The target is a peptidoglycan binding-like domain-containing protein from a Candidatus Nealsonbacteria bacterium, possibly just one domain of it. The site combines helical stretches with neighboring loops, and the binder is a nanobody, numbered sequentially along its chain.

Target sequence: MTIEELKVKIAEISAFIAQLKAQIAQLLEKEVTEEIPANYRFTINLEYGQTNDDVRYLQIFLKAQGQEIYPEGIVSGWFGPLTKKAVIHFQEKYAQDILVPWELTAGTGFVGQTTRDKINEILGN

Starting nanobody: QVQLQESGGGLVQAGGSLRLSCAASGSISSNNPMGWYRQAPGKEREFVAAIFGRSSTNYADSVKGRFTISRDNAKNTVYLQMNSLKPEDTAVYYCAVSSDGDTRFDYWGQGTQVTVSS

Backbone model:
């Protein structure tokens, strides 16, 4: 096995461990709500690698957008590969508002101001 | 209030590599979005690559796997490593930055010519 093959394997195992950790956290908090607080607004940038409640709220929002957006629907609080893919799907669905100002046609996976503005608009906040 | 200085363009044979650099100066913050666009003669400007935040990268389909964008936030500099160059990559490459950080690219460089000969 080459060094590069080992690096790929490490990345795959790391992703799997992260998924198991998210599953454990959800089981330990059996009363975890899948609701966004009524007055909550997305006010900070969110991106791959973050773990926090703002990410958990993002995941709840993306899950509510349907299977075309977030088919896995995992609400873990960790911004991982599946969350990034879901953000990309969301951005492409609303490309006119989120991507066109940047002259982009593909989603970025970065939850910046144009993405946050659209999310907050949909939430009514 | 923002100035962009591209460098690294030139003439290269197909299959070769080039590394473009773009230094931003003026009123910008670290992690402001930066990217690369290109325009070939008679064509409209097209997206090549961009980096948002610390590590969120995006690429045009035509360059995925061949081009890599990276940044040095301490120097407010973005790089474009272009490998496996093809004649259709021939264009003027423009650096762009978003001075407000999150809404659009509002400052553009003068461009650097990349010519890929077959």
């Amino acid at each position: 096995m080459t060094i590069e093959e080992l690096k790929v394997k490490i990345a795959e195992i790391s992703a799997f461990i992260a998924q198991l950790k998210a599953q454990i956290a959800q089981l330990l908090e059996k009363e975890v709500t899948e609701e966004i607080p009524a007055n909550y607004r997305f006010t900070i940038n969110l991106e791959y690698g973050q773990t926090n409640d703002d990410v958990r709220y993002l995941q709840i929002f993306l899950k509510a957008q349907g299977q075309e957006i977030y088919p896995e629907g995992i609400v873990s609080g960790w911004f991982g590969p599946l969350t990034k893919k879901a953000v990309i799907h969301f951005q492409e669905k609303y490309a006119q508002d989120i991507l066109v100002p940047w002259e982009l046609t593909a989603g970025t996976g970065f939850v910046g101001q144009t993405t946050r503005d659209k999310i907050n608009e949909i939430l009514g906040n | 209030q923002v100035q962009l200085q591209e460098s690294g363009g030139g003439l290269v044979q197909a299959g070769g590599s080039l590394r473009l650099s773009c230094a931003a100066s003026g009123s910008i913050s670290s992690n402001n979005p930066m990217g690369w666009y290109r325009q070939a003669p008679g064509k409209e400007r097209e997206f090549v690559a961009a980096i948002f935040g610390r590590s969120s990268t995006n690429y045009a389909d035509s360059v995925k796997g061949r081009f890599t964008i990276s940044r040095d936030n301490a120097k407010n500099t973005v790089y474009l490593q272009m490998n496996s160059l093809k004649p259709e990559d021939t264009a003027v490459y423009y650096c762009a930055v978003s001075s407000d950080g999150d809404t659009r690219f509002d400052y553009w460089g003068q461009g650097t010519q990349v010519t890929v000969s077959s």

The nanobody's CDR loops meet target E47, W102, T108, F110 and Q113, while framework Y37, R45 and F47 lie along target W102, E103 and L104. Each step mutates the working design, the best so far. All structures and outcomes are computed predictions, untested by experiment.

In CDR2, R54 hydrogen-bonds through its backbone to target E47. In CDR3, S98 and F105 touch target W102, and D102 touches target Q113. How is R54→F + S98→D + D102→H + F105→H expected to affect binding? It is likely much impaired, and the nanobody has no reliable placement. Extra polarity beside the target tryptophan may be costly, but no mutation is isolated.

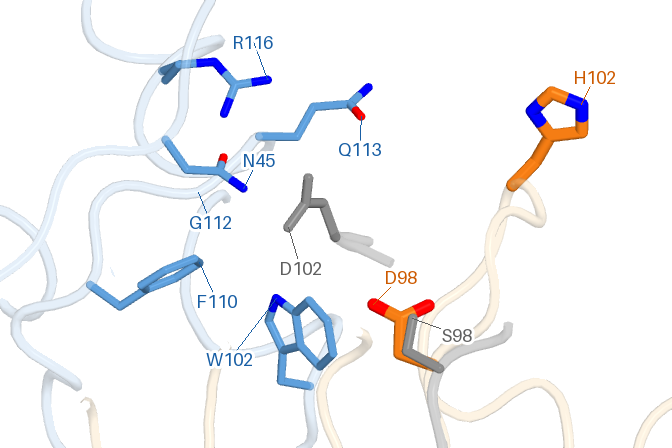
D102→H and S98→D overlaid on the earlier pose near target W102 and Q113, with old side chains gray, new ones orange and target residues blue. In every panel, a dashed line is a polar contact in that particular model; the discussion ignores those that don't recur across predictions.

P33 in CDR1 rests against target W102. Does P33→Y strengthen predicted binding? No, it weakens greatly, and the pose becomes uncertain. A large tyrosine probably cannot fit where compact proline sits.

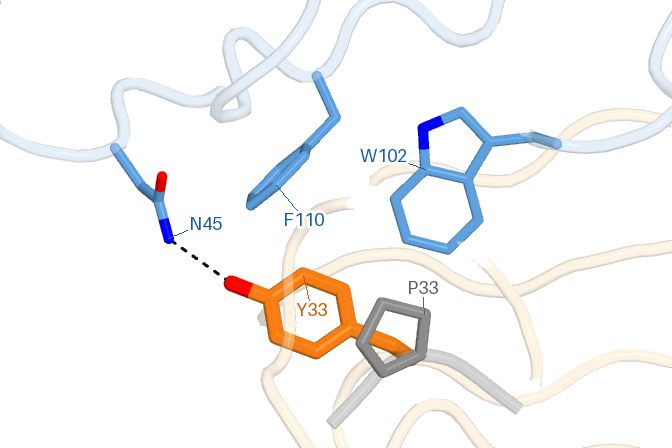
P33→Y near target N45, W102 and F110.

F52 in CDR2 lies against target W102, L104, T108 and F110. Does F52→G compromise modelled recognition? Yes, severely, with no dependable pose. Removing the ring presumably leaves a hole in this largely hydrophobic patch.

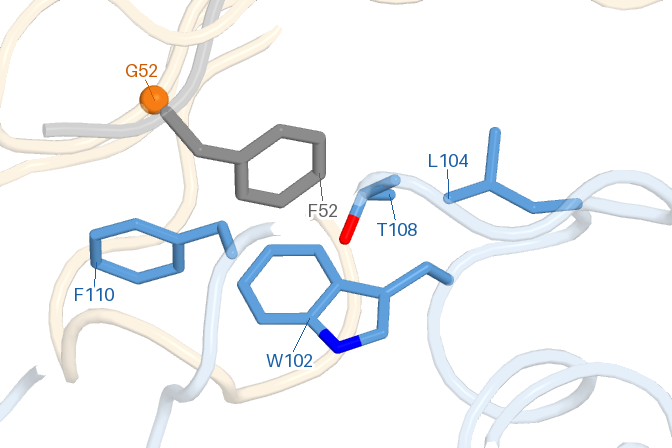
F52→G overlaid on the earlier pose, with target W102, L104, T108 and F110.

In CDR2, the S55 backbone bonds to target E47, T57 grazes target T108, and N58 touches T108 and bonds to the target G107 backbone. F105 meets target W102. Is it true that S55→N + T57→V + N58→Y + F105→L leaves predicted binding about equal? False; the variant is far worse and cannot be placed reliably. Losing the ring at 105 could contribute, as could the CDR2 changes.

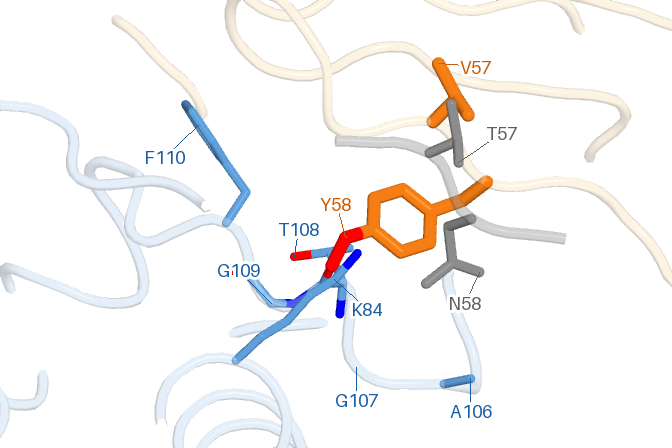
N58→Y and T57→V near target G107, T108 and F110.

The R54 backbone and S56 in CDR2 both hydrogen-bond to target E47, and S56 also touches target F110. S98 meets target W102, and D102 meets target Q113. What is the expected outcome of R54→L + S56→D + S98→N + D102→E? Binding is likely much poorer, with no settled pose. Aspartate at 56 may repel the target glutamate, though it is not tested alone.

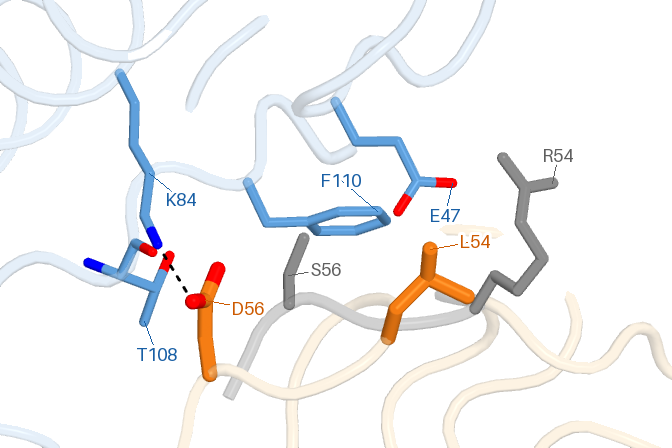
S56→D and R54→L near target E47 and F110.

Does F52→I, replacing the ring that spans target W102, L104, T108 and F110, improve predicted binding? No, binding falls sharply and the placement is uncertain. Isoleucine is hydrophobic but shorter and branched, so shape seems to matter here too.

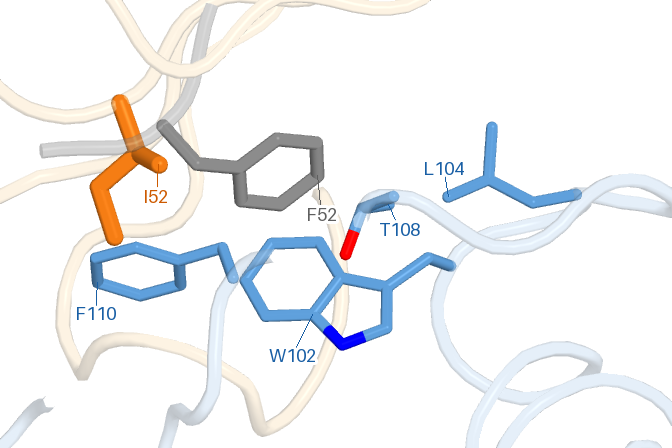
F52→I overlaid on the earlier pose, among target W102, L104, T108 and F110.

The nanobody's D102 sits against target Q113. Does D102→F compromise predicted recognition? Yes, plainly, though less than the preceding steps do. No trustworthy pose explains why, but a bulky nonpolar ring may suit this polar neighbor poorly.

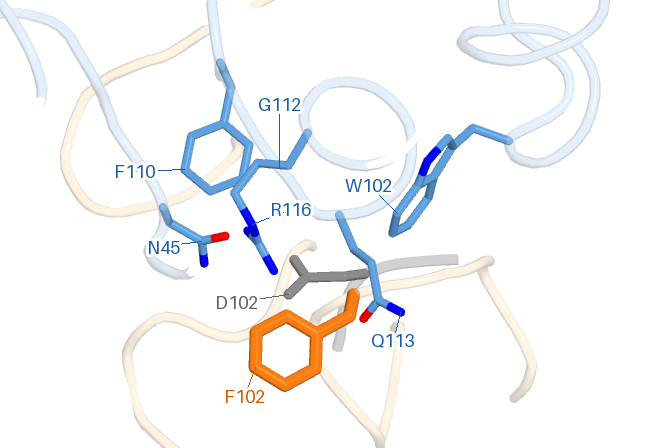
D102→F near target W102, Q113 and R116.

F52 and F105 both meet target W102, S56 bonds to target E47, and N58 bonds to the target G107 backbone. True or false: F52→Y + S56→G + N58→P + F105→Y is predicted to bind about as well as the working design? False; it does far worse and lacks a clear pose. Both rings remain, but the added hydroxyls, the lost polar side chains or a distorted CDR2 could each be responsible.

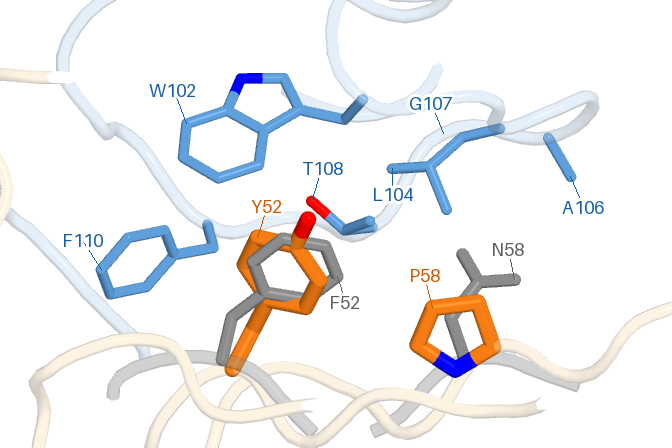
F52→Y and N58→P near target W102, G107, T108 and F110.

The S55 backbone bonds to target E47, and D102 touches target Q113. In CDR3, T103 and R104 brush target P101 and W102, with T103 also near target Q113 and T114. How should S55→P + D102→E + T103→I + R104→S fare? Predicted binding drops steeply, without a credible pose. Proline has no backbone NH and may disrupt the hold on target E47, but the other mutations cannot be excluded.

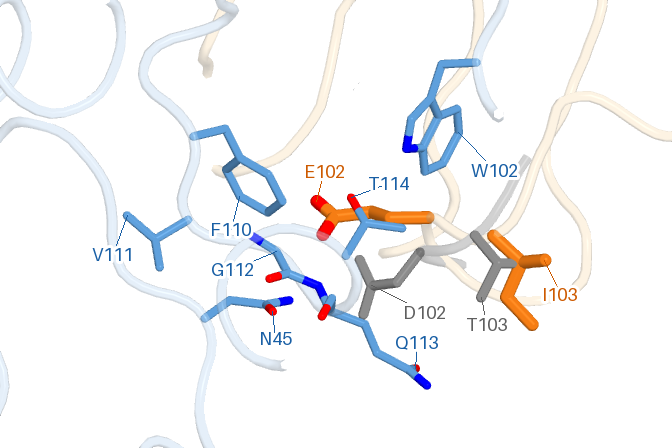
T103→I and D102→E overlaid on the earlier pose, near target W102, Q113 and T114.

S56 hydrogen-bonds to target E47 and touches target F110. Does S56→T bring stronger predicted binding? Yes, much stronger, and it joins the working design. Threonine keeps both contacts and adds a backbone bond to target E47. N58 gains a bond to the target T108 backbone, while F52 loses touch with target L104. The extra methyl probably improves packing and steadies the loop while the hydroxyl still serves the glutamate.

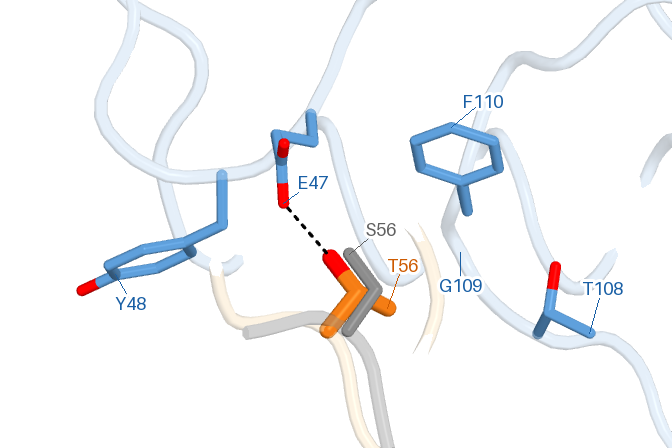
S56→T beside target E47 and F110.

S55 reaches target E47 through its backbone. Does S55→Q compromise modelled recognition? No, it is essentially unaffected, and serine stays. Glutamine keeps that bond and adds another to the target Y48 backbone, perhaps too exposed to water to yield a net gain.

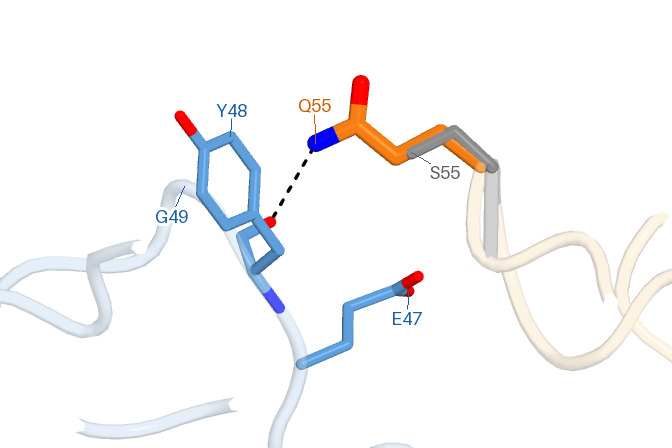
S55→Q beside target E47 and Y48.

F52 now contacts target W102, T108 and F110. Is it true that F52→L leaves predicted binding about the same? False; it is far worse. Leucine still meets target T108 and F110 but loses W102, and a new bond from S55 to target E47 does not compensate. Together with glycine and isoleucine, this suggests that the site needs the reach of a flat ring.

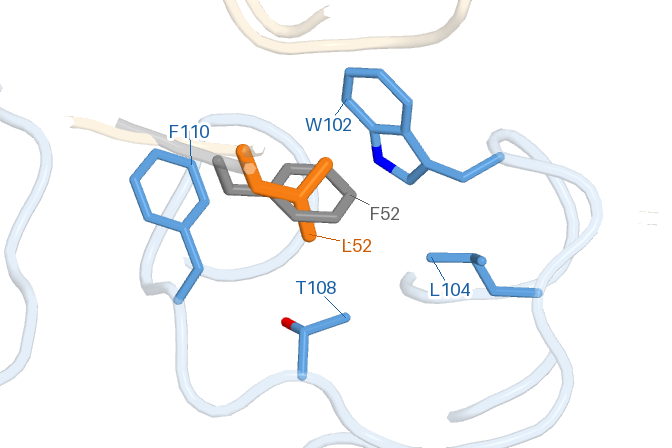
F52→L among target W102, T108 and F110.

In the working design, T103 bonds through its backbone to target W102 and leans on target Q113 and T114. What is expected of T103→Y? Binding is likely comparable, so threonine remains. Tyrosine preserves those contacts and adds a hydrogen bond to target D117. The position seems to have room, but extra reach brings no evident benefit.

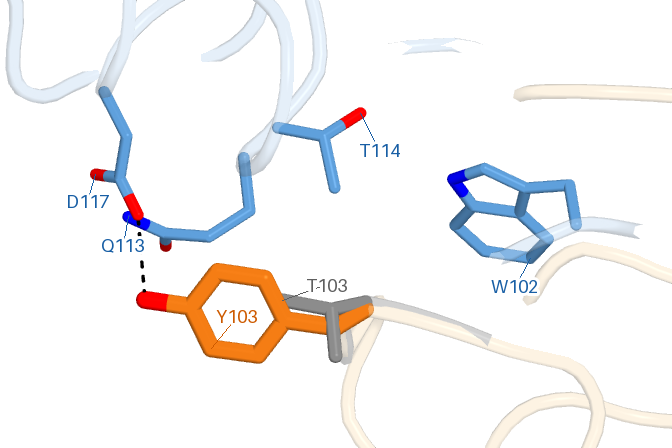
T103→Y with target W102, Q113, T114 and D117.

F105 presses against target W102. Does F105→G strengthen modelled binding? No, it weakens drastically, and no stable placement emerges. Glycine probably uncovers the tryptophan and loosens CDR3.

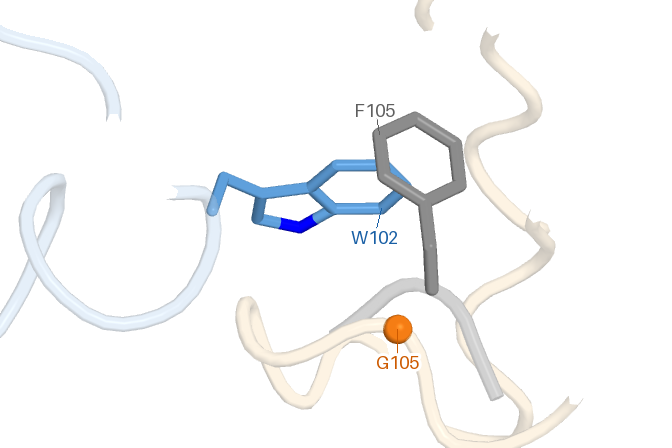
F105→G beside target W102.

Does F105→L, at that same contact with target W102, compromise predicted recognition? Yes, heavily. Leucine still touches the tryptophan, but the T56 backbone bond to target E47 and the N58 bond to target T108 disappear. The aromatic ring may seat the whole nanobody so that CDR2 lines up.

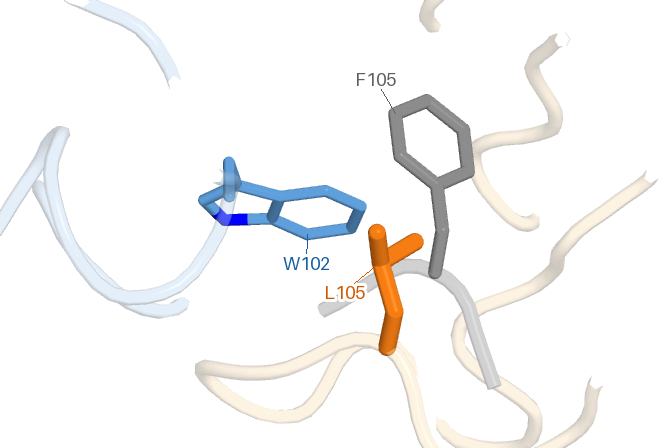
F105→L beside target W102.

The nanobody's G101, in CDR3, only skims target Q113. True or false: G101→P leaves expected binding about equal? False; the variant is plainly better and becomes the working design. Proline makes no lasting target contact, so contacts do not explain the gain. It may stiffen CDR3 in a useful shape.

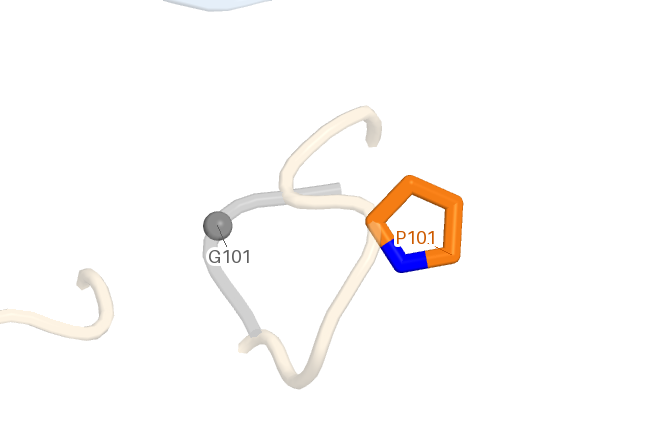
G101→P, with the old binder overlaid on the new pose and no target residue close enough to draw.

F52 now spans target W102, L104, T108 and F110, and T56 holds target E47 and F110. T103 touches target Q113 and T114, and R104 touches target P101. What is the predicted effect of F52→V + T56→S + T103→S + R104→P? Binding is likely much impaired, with the pose unresolved. Losing the ring and reverting to serine both echo earlier unfavorable comparisons, though their shares here are unknown.

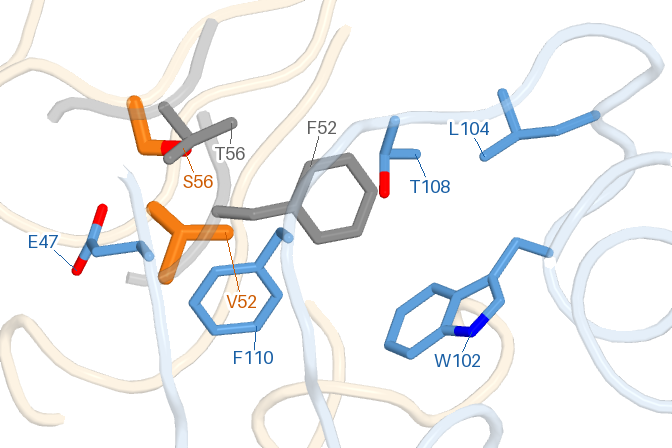
F52→V and T56→S overlaid on the earlier pose, near target E47, W102 and F110.

P33 meets target W102, and N58 touches target T108 and bonds to its backbone. In CDR3, D102 grazes target W102, Q113 and T114, while D106 has no persistent contact. Does P33→A + N58→S + D102→S + D106→A strengthen predicted binding? Yes, plainly, and all of these are kept. A33 still meets target W102, S58 gives up the bond and just brushes target T108, S102 remains marginal, and A106 stays clear. T103 regains its backbone bond to target W102. Smaller side chains and less negative charge may let CDR3 settle, but no single mutation can take credit.

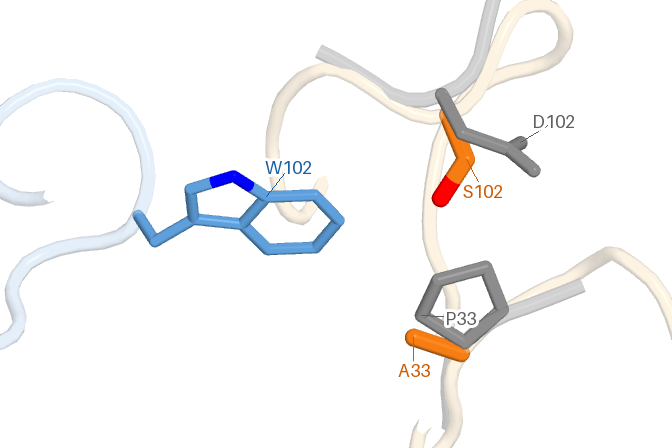
D102→S and P33→A near target W102.

This is the best design overall, carrying P33→A + S56→T + N58→S + G101→P + D102→S + D106→A. It has a confidently modelled interface and is predicted to bind far better than the start.

Final nanobody: QVQLQESGGGLVQAGGSLRLSCAASGSISSNNAMGWYRQAPGKEREFVAAIFGRSTTSYADSVKGRFTISRDNAKNTVYLQMNSLKPEDTAVYYCAVSSDPSTRFAYWGQGTQVTVSS

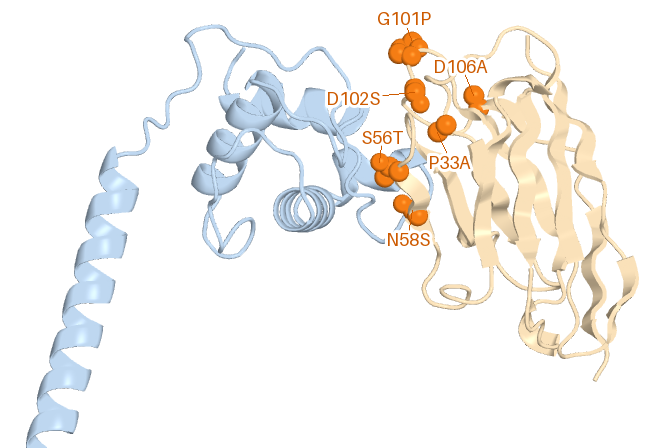
The whole final complex, with the target pale blue, the binder pale orange and side chains that differ from the start as orange spheres.

The predictions favor a binder that encloses target W102. That calls for phenylalanine at nanobody positions 52 and 105, where even leucine falls far short, and a compact residue at 33. On the other side, the CDR2 backbone at 54 to 56 holds target E47, with threonine at 56 preferred to serine as it also meets target F110. Framework Y37 bonds to the target W102 backbone, R45 forms a salt bridge with target E103, and F47 covers target L104, though none of these is varied.

In CDR3, the predictions favor proline at 101 and accept threonine or tyrosine at 103. Small, uncharged residues at 58, 102 and 106 are supported only as a group with A33. They argue against removing either key ring, placing bulky aromatics at 33 or 102, and assuming that an extra hydrogen bond at the edge of the site will improve binding.